User: An isoleucine on a helix, beside a threonine-rich strand, marks this site on the target, a DUF7768 domain-containing protein.

The target's sequence is: MKRPLAYITAAWSGSEIENAETAARYCRQVYDAGYSPICPLLLTARFLHDAVPQEHKDGLDIARDYLRRSRVLVVCGRSIDETVKNDIATAERLRITATTLDGILTVKGQGRGDSNSR

The starting minibinder, of 85 residues, is: SPEEEARLLAEARRLAEEHMGDVSYRIGRQEPLEGEEDIITFTARRVIPSSDGKIYLSSAEFIIRPDGSTEVTLFPPFELDDLSQ

The predicted pose of the binder on its target:
Amino acid sequence: MKRPLAYITAAWSGSEIENAETAARYCRQVYDAGYSPICPLLLTARFLHDAVPQEHKDGLDIARDYLRRSRVLVVCGRSIDETVKNDIATAERLRITATTLDGILTVKGQGRGDSNSR
Amino acid sequence: SPEEEARLLAEARRLAEEHMGDVSYRIGRQEPLEGEEDIITFTARRVIPSSDGKIYLSSAEFIIRPDGSTEVTLFPPFELDDLSQ
């Protein structure tokens, strides 16, 4: 079965290397839950200059295009910063489900003990 | 067609009432994903004030297939600090 996209959002507060390592851990868990994980803002930060107003807007537009094509927004980590809040609001406007990493693991049978049936 | 969308939305609202137990959900149709154009997906969400003074988001997904069958996924609520209304 095709793995639907899952858009990972988080309060990316570390260095570039730290955020990449953290994203890989989130991506692995979301992949194990049967999704194709993506972290678009970590990628756009690598090739767009956020201080240039047009490129800031383009980065948000690119991320929104990815979110529009996703089955679910997955909030990862324990912090909800302005980026995460904005992503949740965008998902609501796009009629896309928002949940947490723990929520994904719970409904896919990885986080709550008695959920290995399928 | 607008009439078909209204009928599907009404069905999604009935499913939300059946599985989530009240009528306070905001329900909307998710745009069809490439390769899944024959299924209809609705997202239901509810913002829940709690006695601990926090606000929680509860959400669910309802998939309606061409044969009329449905799949319901209920996600655990999670804490939300700032979605005010």

How are its mutants judged?

Advisor: Each is compared with the reference, the best design so far. All structures and shifts in binding come from computation, not experiment.

User: Binder Val23 lies in a loop, without lasting target contact. What does V23E do?

Advisor: It is expected to enhance affinity, and the mutant becomes the reference. Glu23 makes no lasting contact either. Elsewhere, binder Glu61 gains contact with target Thr97 and Arg112, and binder Glu71 with target Gly113, while binder Glu36 loses its salt bridge to target Arg71. Any benefit seems indirect.

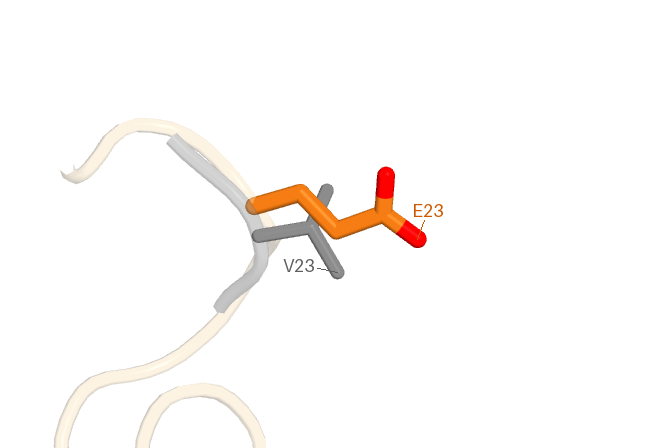
V23E, with the old side chain gray and the new orange; target residues, otherwise blue, are too distant to appear. Each close-up shows one of several predicted models, with close polar atoms joined by dashes; the description keeps to bonds found in a majority of the models.

User: Binder Phe75, in a loop, rests against target Thr97, Thr99 and Val107. What about F75S?

Advisor: Predicted binding is far weaker, and no reliable placement of the binder emerges. Serine is probably too small to cover the surface under the ring.

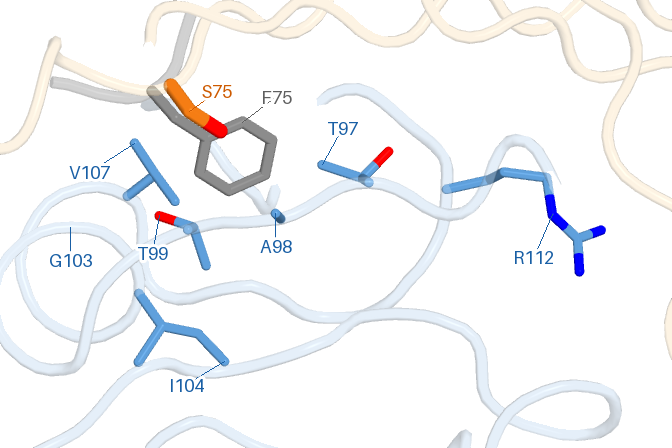
F75S, with target residues including Thr97, Thr99 and Val107.

User: And L74Q, where the binder's fourth strand grazes target Val107?

Advisor: Predicted binding is essentially unchanged, so the reference stays. Gln74 grazes the same valine, suggesting that leucine's hydrophobicity contributes little here.

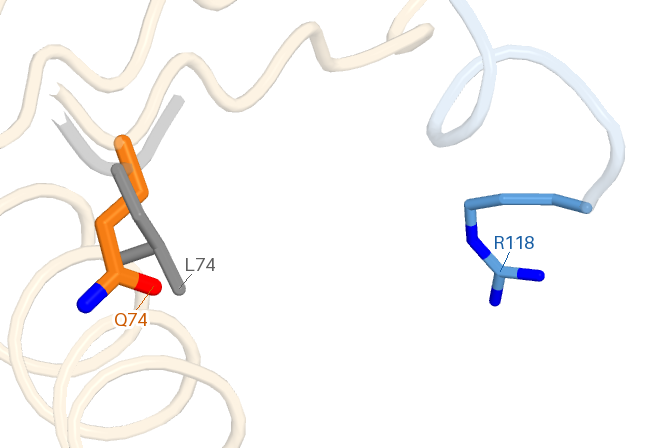
L74Q, with target Arg118.

User: T43W/F75L alters the Phe75 ring and binder Thr43, on strand two, which lies against target Arg95 and hydrogen-bonds to its backbone. What happens?

Advisor: This mutant is predicted to bind much more weakly, with no dependable pose. Tryptophan may crowd the interface, or leucine may replace the flat ring poorly; their effects cannot be separated.

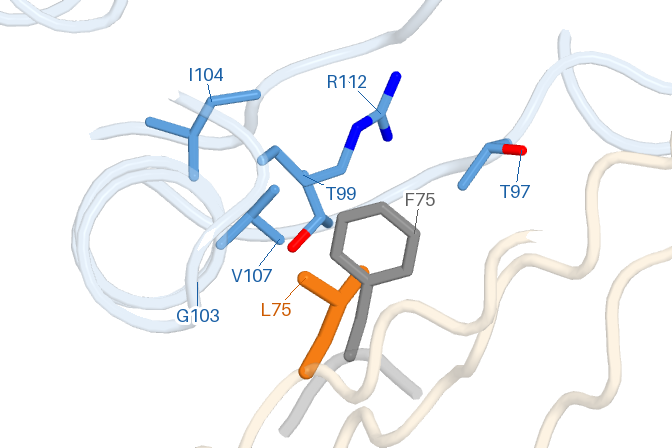
F75L, with target residues including Thr97, Thr99 and Val107.

User: Binder Leu80, on strand five, touches target Ile88, while binder Leu74 skims target Val107. How does L74M/L80R fare?

Advisor: The pair is expected to reduce affinity. Met74 still skims the valine, and Arg80 keeps the isoleucine contact while forming a salt bridge with target Glu92. Among other shifts, binder Arg26 loses its own bridge to that glutamate. The arginines may compete, though neither mutation is tested alone.

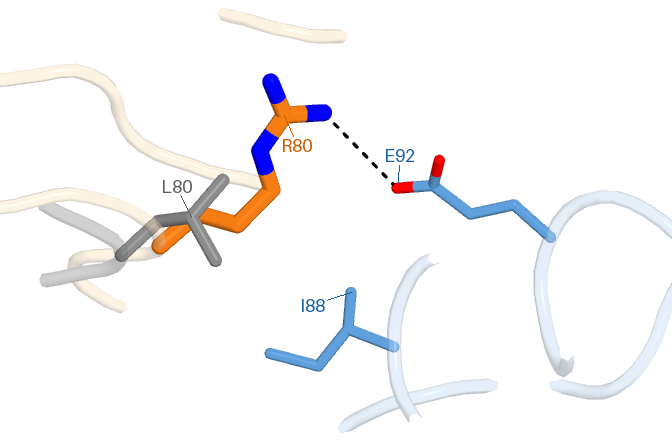
L80R, with target Ile88 and Glu92.

User: Binder Phe78, on strand five, nestles among target Val75, Ile88, Thr99 and Thr100. What does F78L do?

Advisor: The mutant is predicted to bind far worse and cannot be placed with confidence. Hydrophobicity alone appears insufficient; leucine probably lacks the ring's reach and shape.

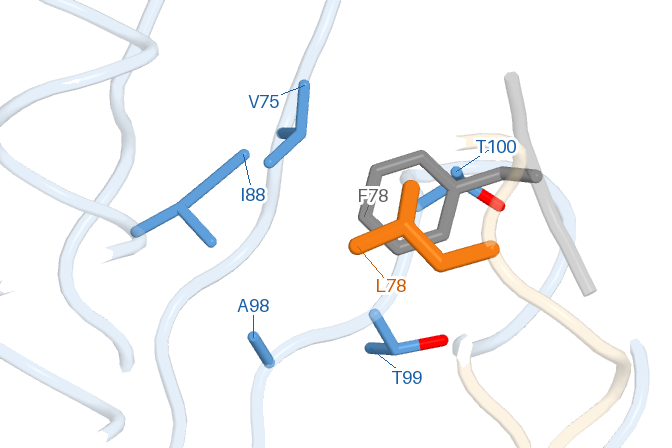
F78L, with target residues including Val75, Ile88 and Thr100.

User: What about F75Y, at the binder ring covering target Thr97, Thr99 and Val107?

Advisor: Predicted binding is stronger, and Tyr75 joins Glu23 in the reference. It covers the same residues, consistent with an aromatic ring suiting this surface. The binder's contacts with target Arg112 and Gly113 disappear and no new hydrogen bond appears, so the contacts leave the gain unexplained.

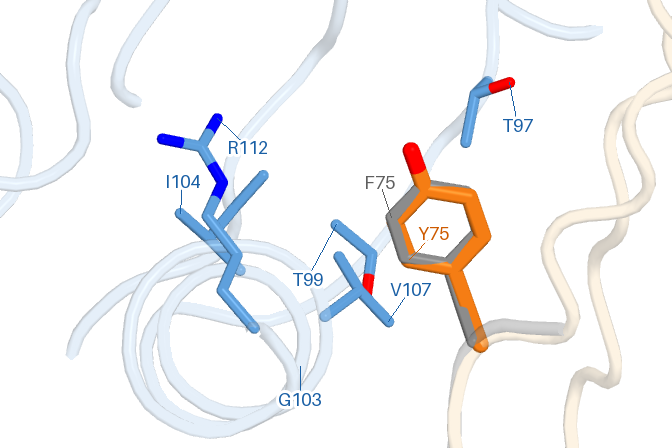
F75Y, with target residues including Thr97, Thr99 and Val107.

User: Binder Thr43 holds the backbone of target Arg95. What follows from T43S?

Advisor: Expected affinity is about the same, and threonine stays. Ser43 hydrogen-bonds to the backbone and side chain of target Thr97 instead, and binder Arg45 gains a salt bridge to target Glu92. A small hydroxyl residue apparently finds a partner either way.

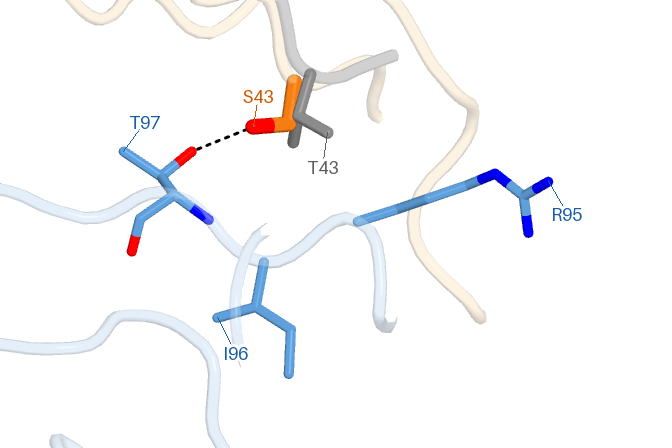
T43S, with target Arg95, Ile96 and Thr97.

User: In this reference, binder Phe78 touches target Ile80 as well as Val75, Ile88, Thr99 and Thr100. How about F78Y?

Advisor: It is expected to reduce affinity sharply. Tyr78 lies against target Ala98, Thr99 and Thr100, giving up the valine and both isoleucines, and binder Leu80 also leaves target Ile88. Burying a hydroxyl among nonpolar side chains is costly, which may displace the ring.

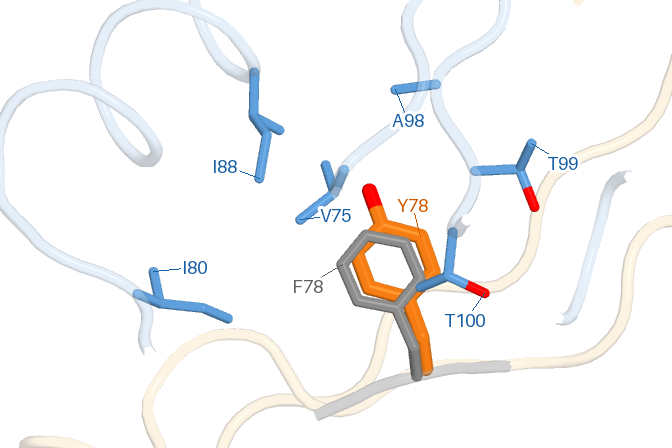
F78Y, with target residues including Val75, Ile80, Ile88 and Ala98.

User: Binder loop residue Glu34 has no regular partner, and Leu57, on its third strand, brushes target Ile88 and Ala98. What does E34V/L57M give?

Advisor: Weaker predicted binding. Met57 settles against target Ile88, but binder Leu80 loses that contact and binder Phe78 loses target Val75. Methionine may disturb its neighbours' packing, although E34V could also be responsible.

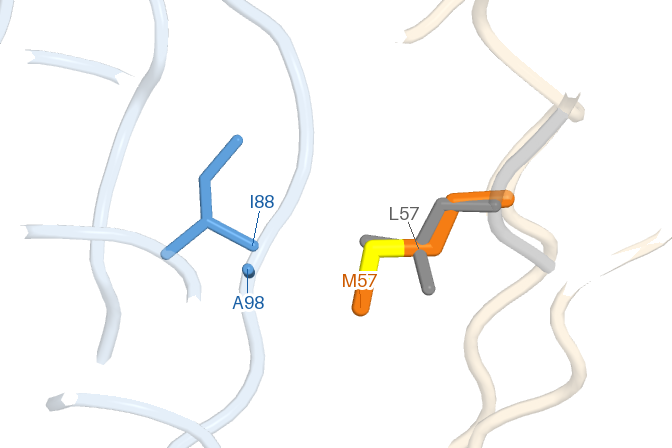
L57M, with target Ile88 and Ala98.

User: Binder Arg26, on strand one, pairs with target Glu92, and binder Gln30, in a loop, hydrogen-bonds to the backbone of target Arg71. What about R26P/Q30D?

Advisor: Predicted binding is much weaker, with no trustworthy arrangement of the complex. Proline cannot form the salt bridge and may distort the strand, while aspartate may be too short to reach the backbone. Either could account for it.

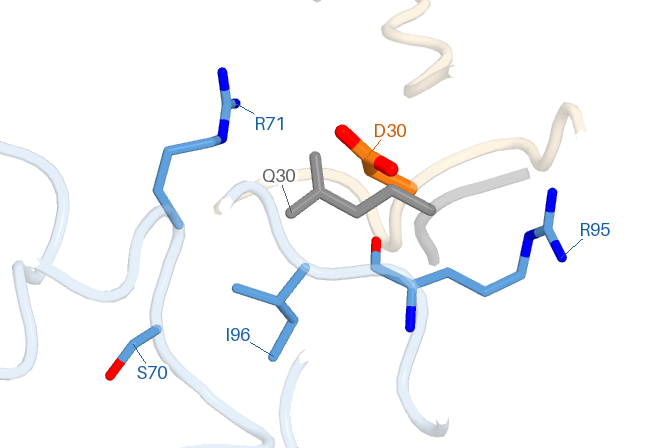
Q30D, with target Ser70, Arg71, Arg95 and Ile96.

User: What does F78E do, where the binder's ring meets target Val75, Ile80, Ile88, Thr99 and Thr100?

Advisor: The mutant is predicted to bind worse, and it sits differently on the target. Binder Glu78 keeps only Thr100 of those partners and forms a salt bridge with target Arg78, but lies near the like charge of target Asp102. Binder Leu80 and Asp81 also lose target Ile88 and Lys85, respectively. The new bridge probably compensates only partly for the lost packing.

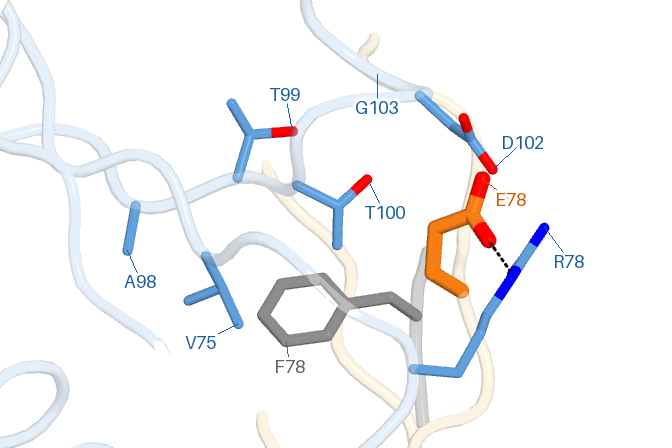
F78E, with target residues including Arg78, Thr100 and Asp102.

User: Q30R/V47E replaces binder Gln30, bonded to target Arg71's backbone, plus binder Val47, which sits on strand two without a steady partner. What is the result?

Advisor: The mutant is predicted to bind more tightly, and both mutations enter the reference. Arg30 hydrogen-bonds to the backbone of target Arg68, Ser70 and Arg71 and lies against target Arg95 and Ile96. Glu47 finds no steady partner. Arginine's length and multiple hydrogen-bond donors suit backbone carbonyls, making it a plausible cause, but its effect is not isolated.

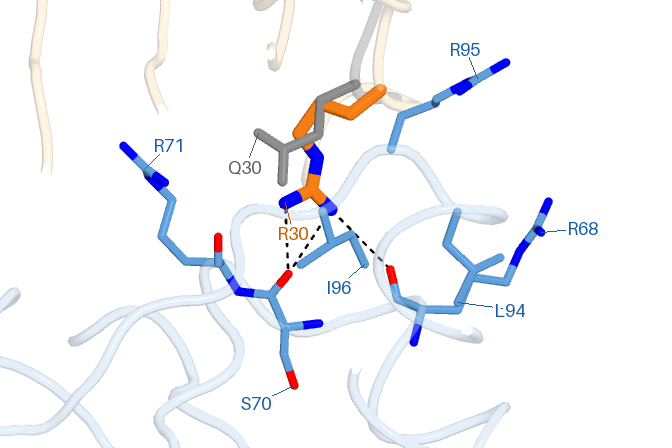
Q30R, with target residues including Arg68, Ser70, Arg71 and Ile96.

User: Binder Arg45, on strand two, leans on target Glu92 and forms a salt bridge with it. And R45K?

Advisor: The mutant is predicted to bind about equally well, so arginine stays. Lys45 keeps both interactions, suggesting that either positive side chain serves. Binder Arg30 loses its backbone bonds, perhaps offset by binder Glu34 pairing with target Lys2 and binder Tyr75 reaching target Gly103.

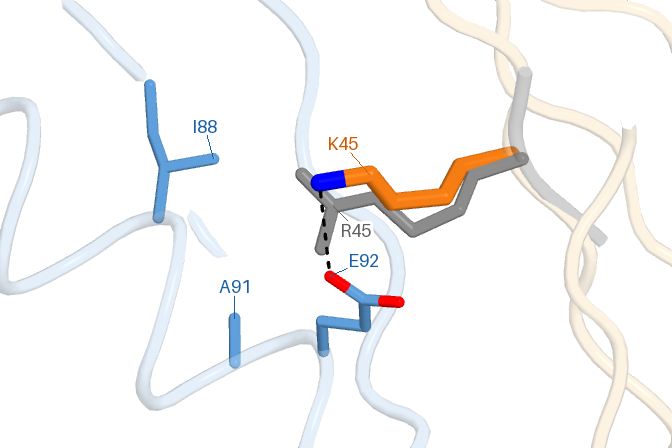
R45K, with target Ile88, Ala91 and Glu92.

User: Binder Glu61, on strand three, pairs with target Arg71 and hydrogen-bonds to target Thr97. What does E61K/F78Q do, replacing it along with the ring against target Val75 and Ile88?

Advisor: Together they are expected to reduce affinity greatly, and the binder's position becomes uncertain. Lysine may repel the arginine, and glutamine probably sacrifices nonpolar packing. Their shares are unknown.

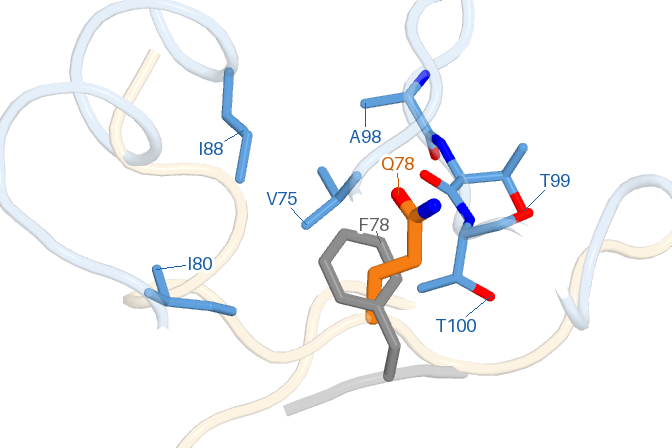
F78Q laid onto the earlier design's pose, with target residues including Val75, Ile88 and Thr100.

User: Binder Glu79, on strand five, only brushes target Ile80. What about E79I?

Advisor: Predicted affinity hardly moves, and glutamate stays. Ile79 makes the same faint contact, so this side chain probably lies too far toward the edge to matter much.

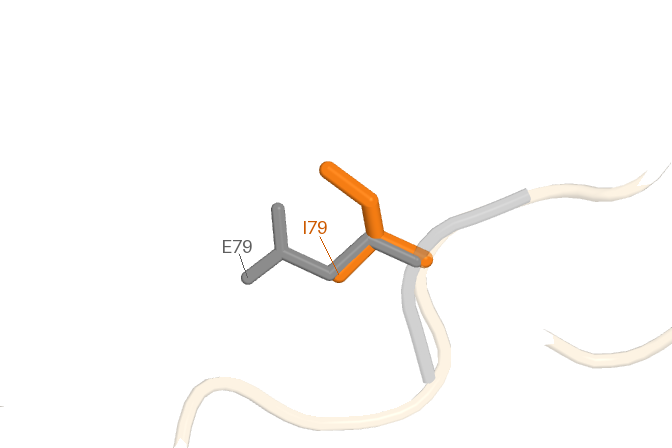
E79I, with no target residue near enough to be drawn.

User: Which design comes out best overall?

Advisor: V23E/Q30R/V47E/F75Y, which is predicted to bind far better than the start, with a confidently modelled interface.

Its sequence is: SPEEEARLLAEARRLAEEHMGDESYRIGRREPLEGEEDIITFTARREIPSSDGKIYLSSAEFIIRPDGSTEVTLYPPFELDDLSQ

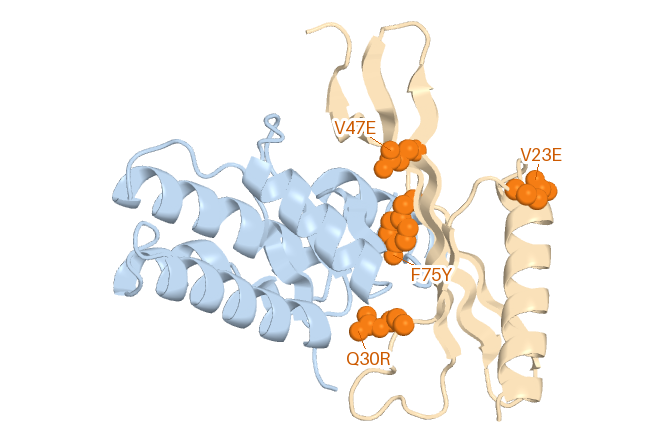
The final complex, with the target pale blue, the binder pale orange and the side chains that differ from the start as orange spheres.

User: What does this target want from a binder?

Advisor: The predictions favor two aromatic anchors. Binder position 78 prefers phenylalanine against target Val75, Ile88, Thr99 and Thr100; leucine, tyrosine and glutamate are all expected to reduce affinity. Binder position 75 prefers a ring over target Thr97, Thr99 and Val107, with tyrosine ahead of phenylalanine and serine far behind. The same hydroxyl thus suits one anchor and not the other.

Around them, the models favor a small hydroxyl residue at binder position 43 and a positive side chain at 45, which joins binder Arg26 at target Glu92. Paired mutations suggest, less firmly, a long hydrogen-bond donor at binder position 30, an acid at 61 facing target Arg71, and leucines at 57 and 80 near target Ile88. With the same caution, they argue against proline at binder position 26, aspartate at 30, bulk at 43 and positive charge at 61 or 80. Binder positions 74 and 79 appear more tolerant of change.